# Tuning a nanobody against FliT

The target is the flagellar protein FliT from Pseudomonadota.

Target sequence: MNSLELISLYENVAVITGNMLEAARSGNWELLEQLENDCSSRVQTIRESEIPFDLPADMRDKKVRIIKKILADDKEIRDITEPWMAQLSDLMKNSSTNRKLSNAYGAGSSA

Starting nanobody, numbered sequentially along the chain: QVQLVETGGGLVQTGGSLRLSCKASGRTDDINKMGWFRQAPGKERDFVAKISFRYGIITYADSVKGRFTISRDNASNMVYLLMNNLKPEDTAVYYCAAAVNKGTDGKYPEDYDYWGQGTQVTVSS

In silico complex, binder last:
């Protein structure tokens, strides 16, 4: 893999994370999951193929900018999705059936 | 390598409830998705539920939606399947599965890299 191919892989991930953020903002959880699966596959390709160093300085700067955008999108998506997951956990704790589950989990949840 | 161990199976009457547990151990850092599948005698493994780890997205098979709940405890590497309002057609061996380093749908058995040995759930009439 050469430097242009590597940068293109990062650019493709950034496009996908932008689309993931829009899906999260729209509450389109099915689309968000489909895009996350595609994103994970492309990140795996980068991990398997990336040469650790020897990028030209301009390519290294571009890679850093792309990674920052990806991480910012990821953070925004998690900020949107984490409150929903916390609400589900609380609902499970409050039902009579969920009291048994809460006893199984409860030692970790308050600390 | 990842090891998965299911517990919580058993015999229950129609309308009853069971909670299945799956403990993941070993090299668990790379797990990105865990799911439950079930296999009735003479049938293929069918998707039941999954949870993706990055954003906590949960998906259920239509046949269990509203009756089953998947949840995850990050601190203990446990994934649970709470099964309510059980029916005889839910009778199967239930398998926990984990996917590492893959960007796949997670609704198919081939999407997963590691499997537990399974736990029997039997729902009597």
């Amino acid at each position: 893999m050469n430097s242009l191919e590597l940068i293109s892989l990062y650019e493709n991930v950034a496009v996908i994370t932008g689309n993931m953020l829009e899906a999260a903002r729209s509450g389109n959880w099915e689309l968000l999951e489909q895009l996350e699966n595609d994103c994970s596959s492309r990140v795996q390709t980068i991990r398997e193929s990336e040469i650790p160093f020897d990028l030209p300085a301009d390519m290294r700067d571009k890679k850093v900018r792309i990674i920052k955008k990806i991480l910012a999108d990821d953070k925004e998506i998690r900020d949107i999705t984490e409150p929903w997951m916390a609400q589900l956990s609380d609902l499970m704790k409050n039902s009579s059936t969920n009291r048994k589950l809460s006893n199984a989990y409860g030692a970790g949840s308050s600390a | 390598q990842v090891q998965l161990v299911e517990t919580g199976g058993g015999l229950v009457q129609t309308g009853g409830s069971l909670r299945l547990s799956c403990k993941a151990s070993g090299r668990t850092d790379d797990i990105n998705k865990m799911g439950w599948f079930r296999q009735a005698p003479g049938k293929e493994r069918d998707f039941v539920a999954k949870i993706s780890f990055r954003y906590g997205i949960i998906t259920y098979a239509d046949s269990v939606k509203g009756r089953f709940t998947i949840s995850r405890d990050n601190a203990s590497n446990m994934v649970y399947l709470l099964m309510n309002n059980l029916k005889p057609e839910d009778t199967a061996v239930y398998y926990c599965a984990a996917a590492v380093n893959k960007g796949t749908d997670g609704k198919y058995p081939e999407d997963y890299d590691y499997w537990g040995q399974g736990t029997q759930v039997t729902v009597s009439s």

Every structure here is a model, and whether a substitution strengthens, weakens or maintains binding is computed rather than measured.

## 1. K50Y and I57R

In the binder's CDR2 loop, Lys50 forms a salt bridge with FliT's Glu33, and Ile57 packs against FliT's Leu32 and Glu33. What happens to predicted affinity when K50Y and I57R are introduced?

Result: It falls sharply, and the starting design remains the reference, the best so far. The mutant cannot be placed reliably on FliT. It gives up both a charge pair and a hydrophobic side chain, and either loss could matter.

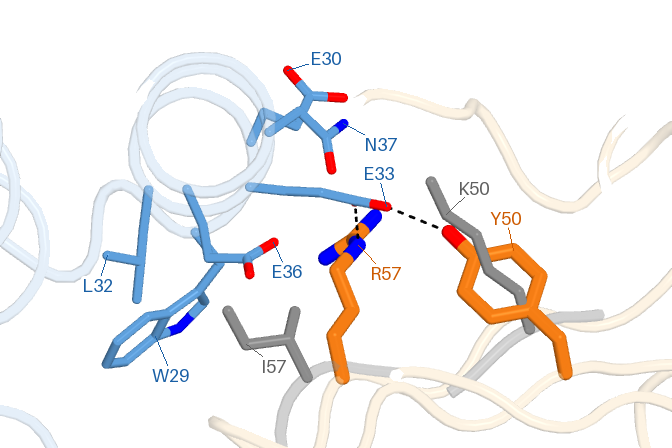
K50Y and I57R near FliT's Leu32 and Glu33, with old side chains in gray, new ones in orange and target residues in blue. Here and below, any dashes link polar atoms that lie close in one sampled model; the text follows the consensus of the predictions, so the two can differ.

## 2. K102P

Lys102, in the binder's CDR3, only grazes FliT's Ser40. In what direction, if any, would K102P move predicted binding?

Result: Upward, and this mutant becomes the reference. Pro102 rests against FliT's Ser40 and Gln44, while binder Ser52 gains a hydrogen bond to target Glu33. Proline's compact ring probably fits this helix surface better than a flexible lysine, and may stiffen the loop.

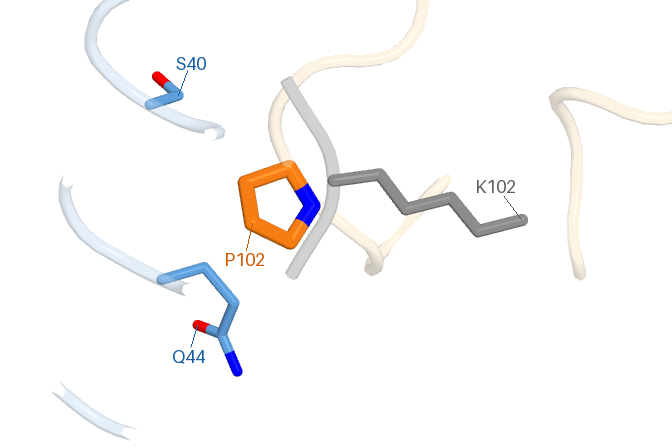
K102P beside FliT's Ser40 and Gln44.

## 3. R54Y

The binder's CDR2 residue Arg54 lies against FliT's Glu36 and forms a salt bridge with its Asp74, despite the like charge of target Arg78 nearby. Is R54Y worth synthesizing if I am looking for tighter predicted binding?

Result: No, it is predicted to bind much worse. No convincing complex emerges. Tyrosine cannot supply the salt bridge, and its rigid ring may fit poorly where a flexible chain lay.

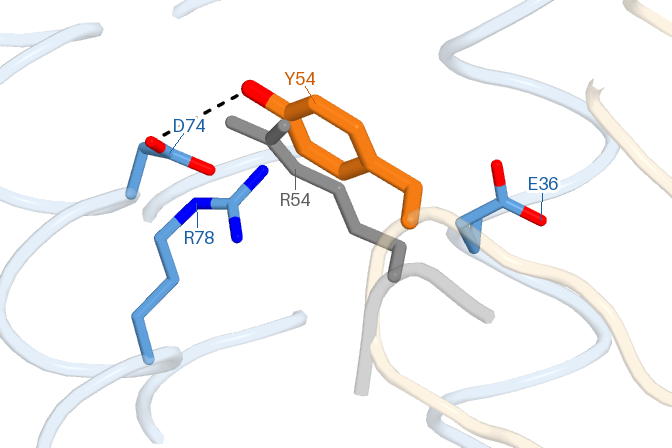
R54Y with FliT's Glu36, Asp74 and Arg78.

## 4. S52L and I57V

In the binder's CDR2, Ser52 hydrogen-bonds to FliT's Glu33, and Ile57 contacts FliT's Leu32 and Glu33. How does predicted affinity respond to S52L with I57V?

Result: It falls. Leu52 packs against target Glu33 and Glu36, and Val57 keeps isoleucine's partners. Elsewhere, binder Lys33 loses a hydrogen bond to target Asn37, and binder Tyr55 loses touch with target Leu32. The pair may disturb its neighbors, but neither substitution can be singled out.

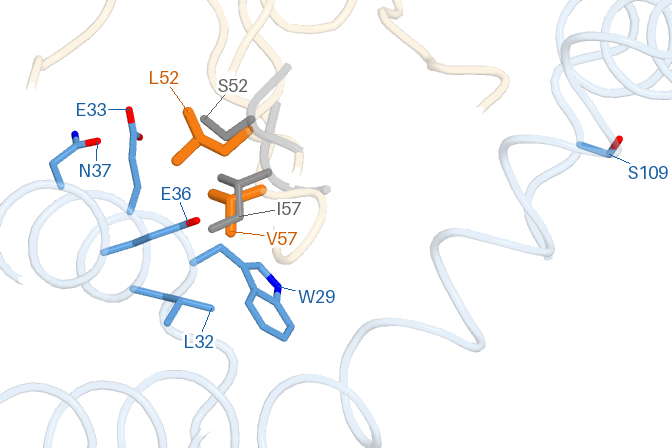
S52L and I57V near FliT's Leu32, Glu33 and Glu36.

## 5. I57V and P102G

The binder's Ile57 sits on FliT's Leu32 and Glu33, and its Pro102 on FliT's Ser40 and Gln44. Which way, if any, would I57V with P102G move predicted binding?

Result: Downward. Val57 holds the same contacts, but Gly102 merely brushes the target. Binder Ser52 switches its hydrogen bond from target Glu33 to Glu36, and binder Lys33 loses its bond to target Asn37. Losing proline's packing and rigidity is a plausible cause, though valine may contribute.

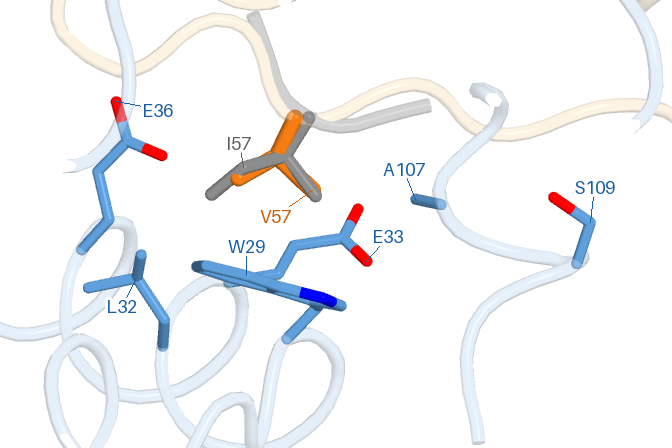
I57V near FliT's Trp29, Leu32 and Glu33.

## 6. I57H and T104R

Binder Ile57 covers FliT's Leu32 and Glu33, while Thr104 in CDR3 hardly reaches FliT's Asn37. Going by predicted affinity, is a mutant with I57H and T104R worth making?

Result: No, it is predicted to bind worse. His57 packs against target Trp29 and Glu33, hydrogen-bonding to the backbone of the first and the side chain of the second. Arg104 stays peripheral. The new bonds may not repay what is lost: packing on target Leu32, and binder Thr59's hydrogen bond to target Glu33.

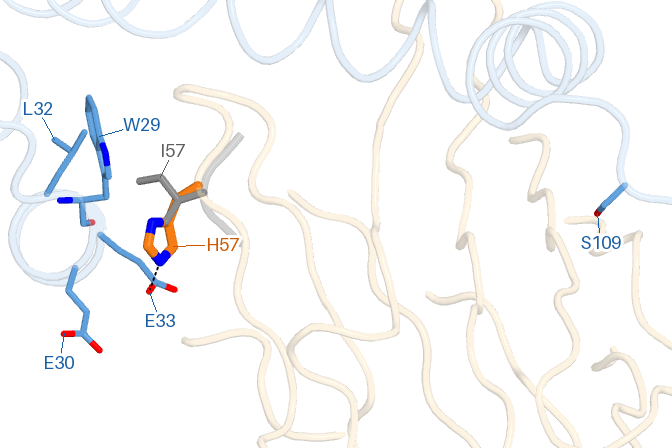
I57H among FliT's Trp29, Leu32 and Glu33.

## 7. R54K and P102T

Binder Arg54 touches FliT's Glu36 and pairs with its Asp74, and binder Pro102 meets its Ser40 and Gln44. What happens to computed affinity with R54K and P102T?

Result: It falls. Lys54 preserves the salt bridge, but Thr102 only skims target Ser40. The binder's framework gains contacts with FliT's Asn98 and Ser102, while binder Lys33 loses its bond to target Asn37. Weaker CDR3 packing could explain the drop, as could lysine being an imperfect stand-in for arginine.

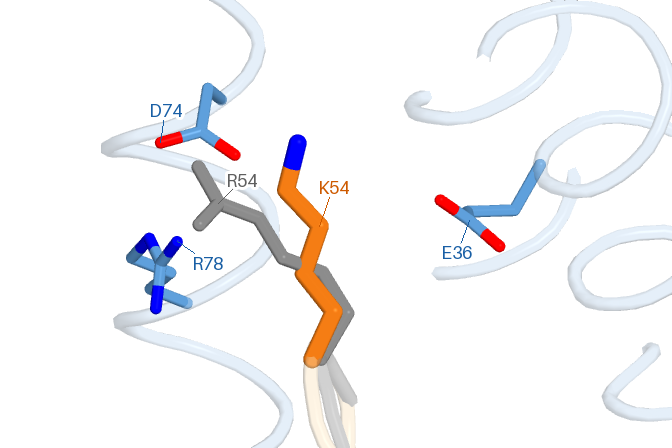
R54K with FliT's Glu36, Asp74 and Arg78.

## 8. I51Y and Y55W

In the reference's CDR2, Ile51 has no lasting target contact. Tyr55 nestles among FliT's Met20, Leu32, Glu36, Ile77 and Arg78, and hydrogen-bonds to its Asp74. Where would I51Y with Y55W move predicted binding?

Result: Steeply downward, with no dependable binding arrangement. Tryptophan may be too large for the pocket and lacks tyrosine's hydroxyl, but the bulkier residue at binder position 51 could also distort the loop.

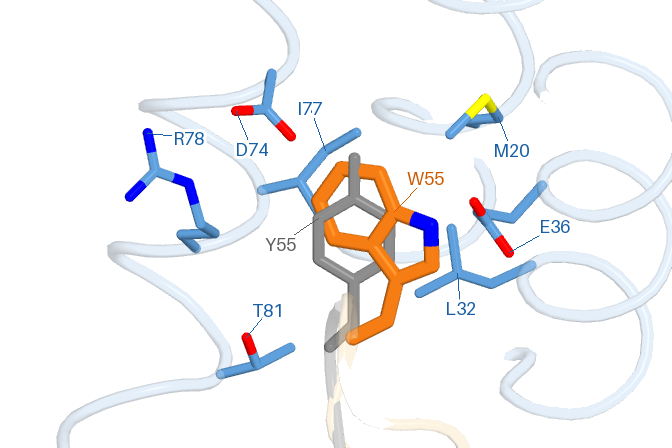
Y55W, laid onto the reference's pose, among FliT's Met20, Leu32, Asp74 and Ile77.

## 9. R54S

Binder Arg54 reaches past FliT's Glu36 to pair with its Asp74. Does the computed affinity make R54S worth synthesizing?

Result: No, weaker binding is expected. Ser54 hydrogen-bonds to target Glu36 and makes a backbone hydrogen bond with target Arg78. However, the salt bridge is gone, as is binder Lys33's bond to target Asn37. The charge pair appears to be worth more than relief from the repulsion of target Arg78.

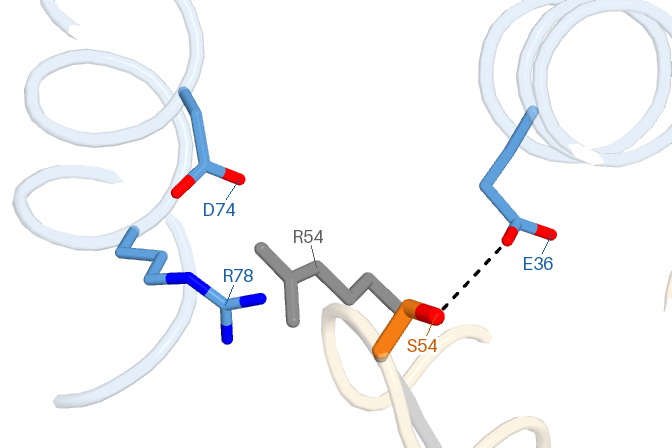
R54S beside FliT's Glu36, Asp74 and Arg78.

## 10. Y55F

Binder Tyr55 fills a largely hydrophobic pocket, with its hydroxyl bonded to FliT's Asp74. What does Y55F do to predicted affinity?

Result: Predicted affinity falls. Phe55 still packs against target Met20, Glu36, Ile77 and Arg78, but it cannot hydrogen-bond to Asp74 and no longer touches Leu32. Binder Lys33's bond to target Asn37 also goes. Since only the hydroxyl was removed, that group probably helps seat the ring.

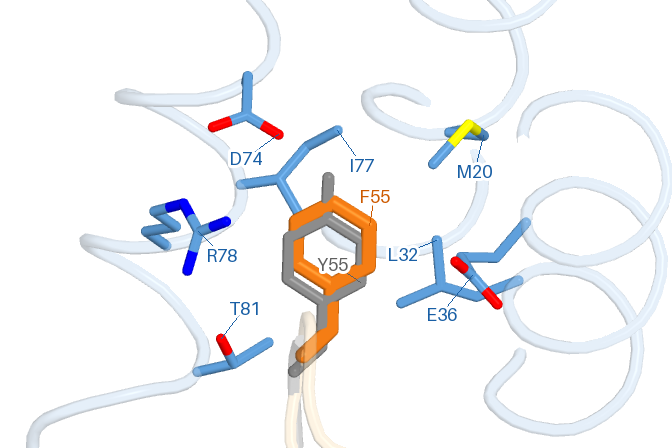
Y55F among FliT's Met20, Leu32, Asp74 and Ile77.

## 11. K50N

Binder Lys50 makes a salt bridge with FliT's Glu33. In what direction, if any, would K50N move modelled binding?

Result: Far downward. Asn50 makes no stable target contact, and the nanobody shifts. Binder Ser52 loses its bond to target Glu33, and binder Tyr55 its contact with target Leu32. Asparagine is probably too short to reach the glutamate and hold the loop in place.

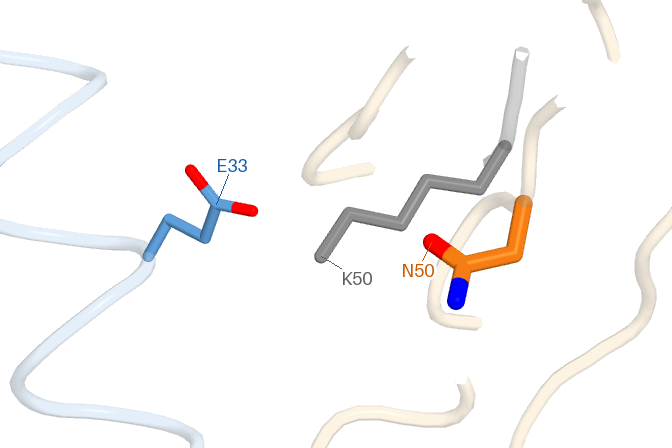
K50N opposite FliT's Glu33.

## 12. R54E and T59D

Binder Arg54 pairs with FliT's Asp74, and Thr59, also in CDR2, hydrogen-bonds to FliT's Glu33. If I want higher predicted affinity, should I make R54E with T59D?

Result: No, predicted binding is far worse, and no credible complex forms in the model. Each substitution puts a negative charge where the binder faced a target carboxylate. Repulsion is the likely cause, though the two effects cannot be separated.

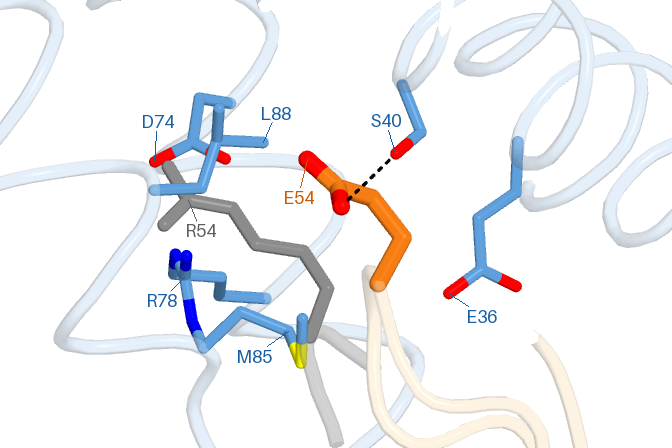
R54E near FliT's Glu36, Asp74 and Arg78.

## 13. K50Y

Binder Lys50 still has its salt bridge with FliT's Glu33. What happens to predicted affinity when K50Y is introduced alone?

Result: It holds about steady, and the reference keeps its lysine. Tyr50 packs against target Glu33 and hydrogen-bonds to it, although binder Thr59 loses its own bond there. Reaching that glutamate seems to matter more than carrying a charge. This casts suspicion on I57R in the first mutant, though that design also lacked Pro102.

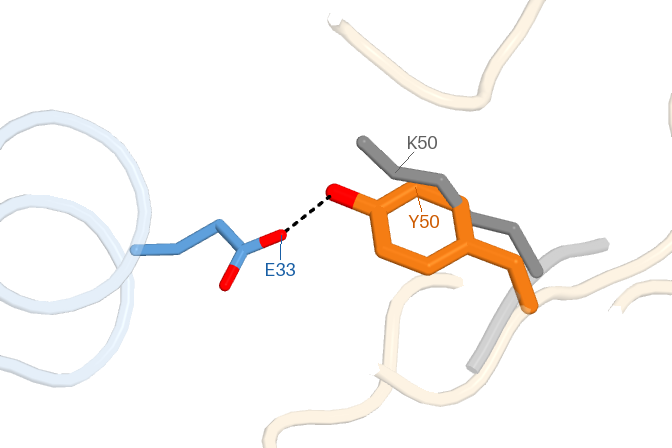
K50Y beside FliT's Glu33.

## 14. S52D

Binder Ser52 donates a hydrogen bond to FliT's Glu33. Which way, if any, would S52D move computed binding?

Result: Downward. Asp52 sits close to target Glu33 and Glu36, the nanobody shifts, and a salt bridge between binder Asp73 and target Lys93 is lost. The three neighboring carboxylates probably repel one another.

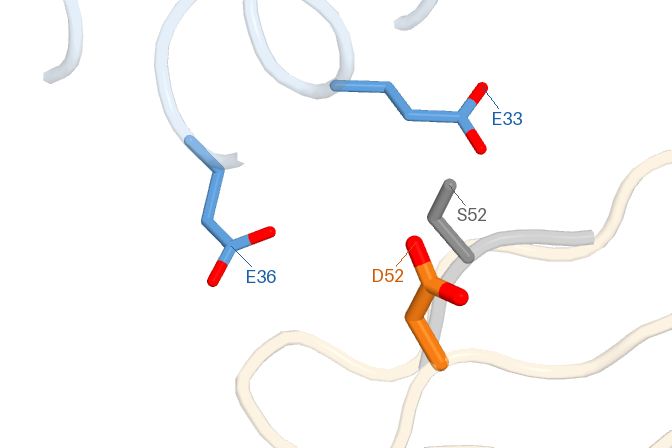
S52D near FliT's Glu33 and Glu36.

## 15. S52L and A99L

Binder Ser52 bonds to FliT's Glu33, while Ala99 in CDR3 has no consistent target contact. Judged on predicted binding, is S52L with A99L worth synthesizing?

Result: Yes, it is predicted to bind better and becomes the reference. Leu52 lies against target Glu33 and Glu36, whose side chains offer nonpolar carbons as well as charged tips. Leu99 makes no steady contact with FliT, so any contribution is probably indirect, perhaps through loop shape. This comparison cannot divide the credit.

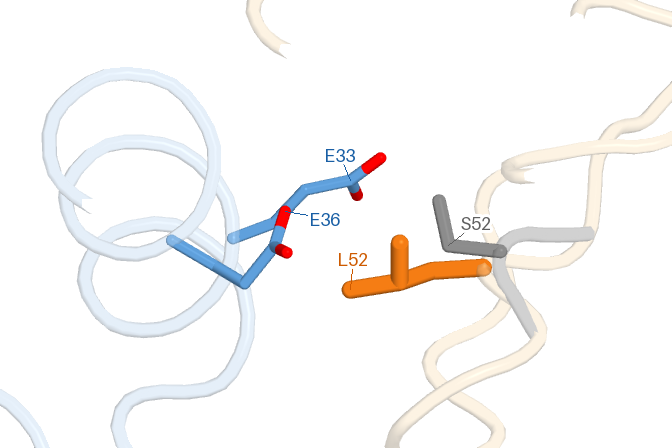
S52L against FliT's Glu33 and Glu36.

## 16. Y55D

Binder Tyr55 retains its pocket and its bond to FliT's Asp74, and now also makes a backbone hydrogen bond with FliT's Thr81. How does predicted affinity respond to Y55D?

Result: It falls sharply, leaving no trustworthy placement on the target. Aspartate removes the ring and would bring negative charge into a hydrophobic site bordered by target Glu36 and Asp74. Both are likely to be costly.

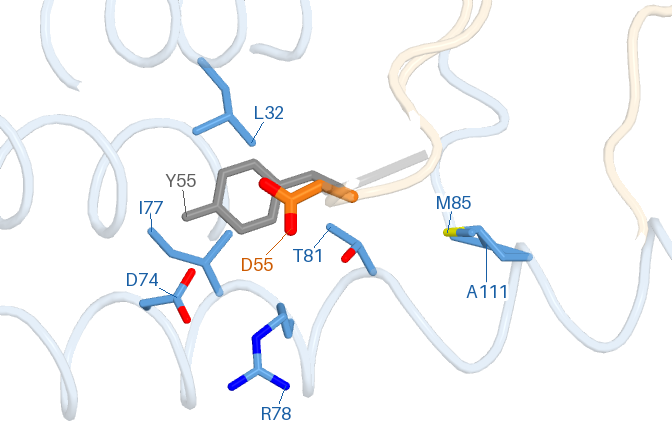
Y55D, laid onto the reference's pose, near FliT's Leu32, Asp74, Ile77 and Thr81.

## 17. L52S and P102K

Binder Leu52 rests on FliT's Glu33 and Glu36, and binder Pro102 on its Ser40 and Gln44. Where would L52S with P102K, which restores two starting residues, move predicted binding?

Result: Downward. Ser52 has no persistent target contact, Lys102 touches only target Ser40, and binder Gly103 loses a backbone hydrogen bond to that serine. Packing thins at both sites, and Leu99 apparently cannot make up for it.

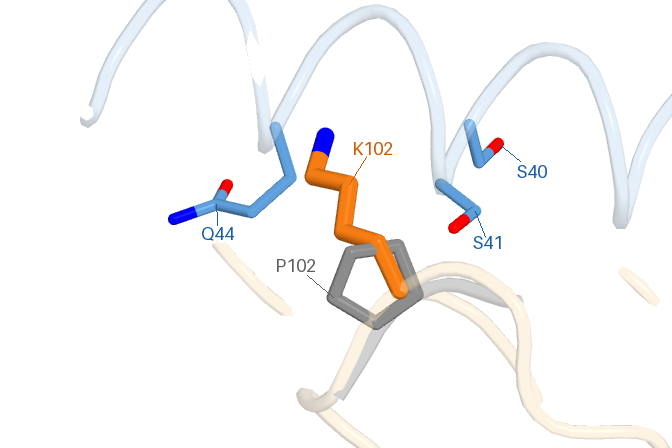
P102K beside FliT's Ser40, Ser41 and Gln44.

## 18. I57V

In the current reference, binder Ile57 packs against FliT's Trp29, Leu32 and Glu33. Is I57V alone worth making if my goal is higher predicted affinity?

Result: Yes, the prediction improves, and this mutant becomes the reference. Val57 keeps all three partners, while Asn32 in the binder's CDR1 gains a hydrogen bond to target Glu36. The smaller side chain may let the loops settle closer.

This design differs from the unsuccessful mutant 4 only by A99L. Leu99 therefore appears to help in this combination, although its contacts do not explain how.

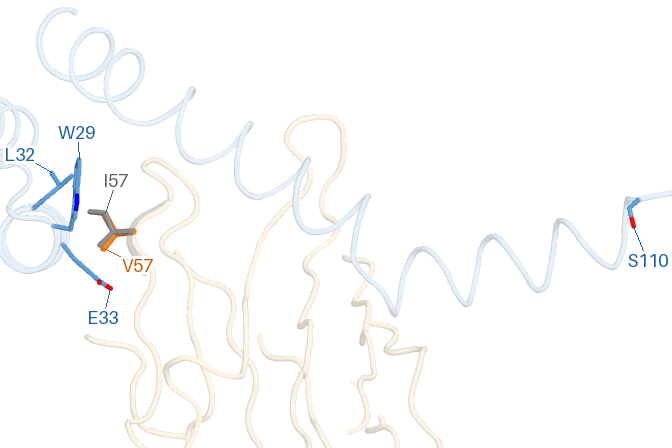
I57V against FliT's Trp29, Leu32 and Glu33.

## 19. L52V

Binder Leu52 spans FliT's Glu33 and Glu36. What happens to predicted affinity when L52V is introduced?

Result: It falls sharply. Val52 reaches only target Glu33. Binder Asn32 loses its bond to target Glu36, and binder Lys33 its packing against target Glu33. Valine is shorter and branches closer to the backbone, so it probably cannot fill the space that leucine does here.

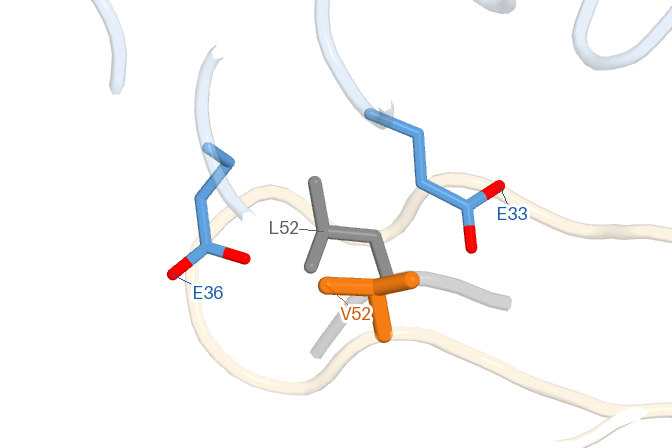
L52V near FliT's Glu33 and Glu36.

## What FliT wants from a binder

The best design is mutant 18, carrying S52L, I57V, A99L and K102P. It is predicted to bind far better than the starting nanobody, with a confidently modelled interface.

Final sequence: QVQLVETGGGLVQTGGSLRLSCKASGRTDDINKMGWFRQAPGKERDFVAKILFRYGVITYADSVKGRFTISRDNASNMVYLLMNNLKPEDTAVYYCAALVNPGTDGKYPEDYDYWGQGTQVTVSS

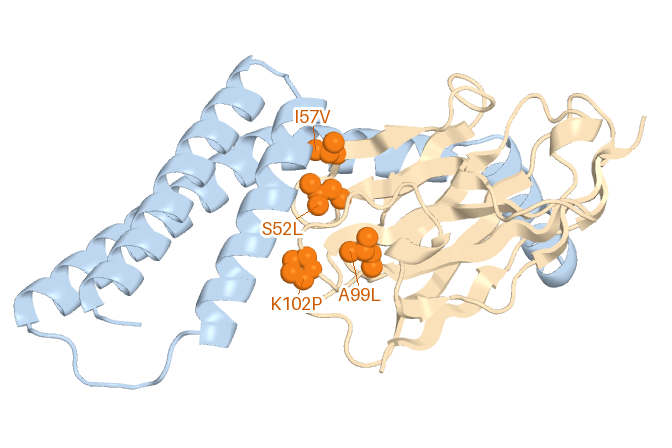
The final complex, with FliT in pale blue, the binder in pale orange and side chains that differ from the start as orange spheres.

The predictions favor an interface centered on CDR2. Binder position 55 suits tyrosine, with its ring among FliT's Met20, Leu32 and Ile77 and its hydroxyl on FliT's Asp74. Position 54 suits arginine, which pairs with the same aspartate. Position 50 needs a side chain that reaches target Glu33, as both lysine and tyrosine do.

Around that core, the models favor close nonpolar packing: leucine at binder position 52 across target Glu33 and Glu36, valine at 57 against target Trp29 and Leu32, and proline at 102 on target Ser40, Ser41 and Gln44. The leucine and valine pay off together when Leu99 is also present. The binder's CDR1 adds hydrogen bonds to target Glu36 and Asn37, and its framework covers target Met85, Leu88 and Met92, though no substitution tests those residues directly.

The predictions argue against acidic residues facing FliT's Glu33, Glu36 and Asp74, against shortening the binder's side chains at 50, 52 or 54, and against giving up Tyr55's hydroxyl or Pro102's ring.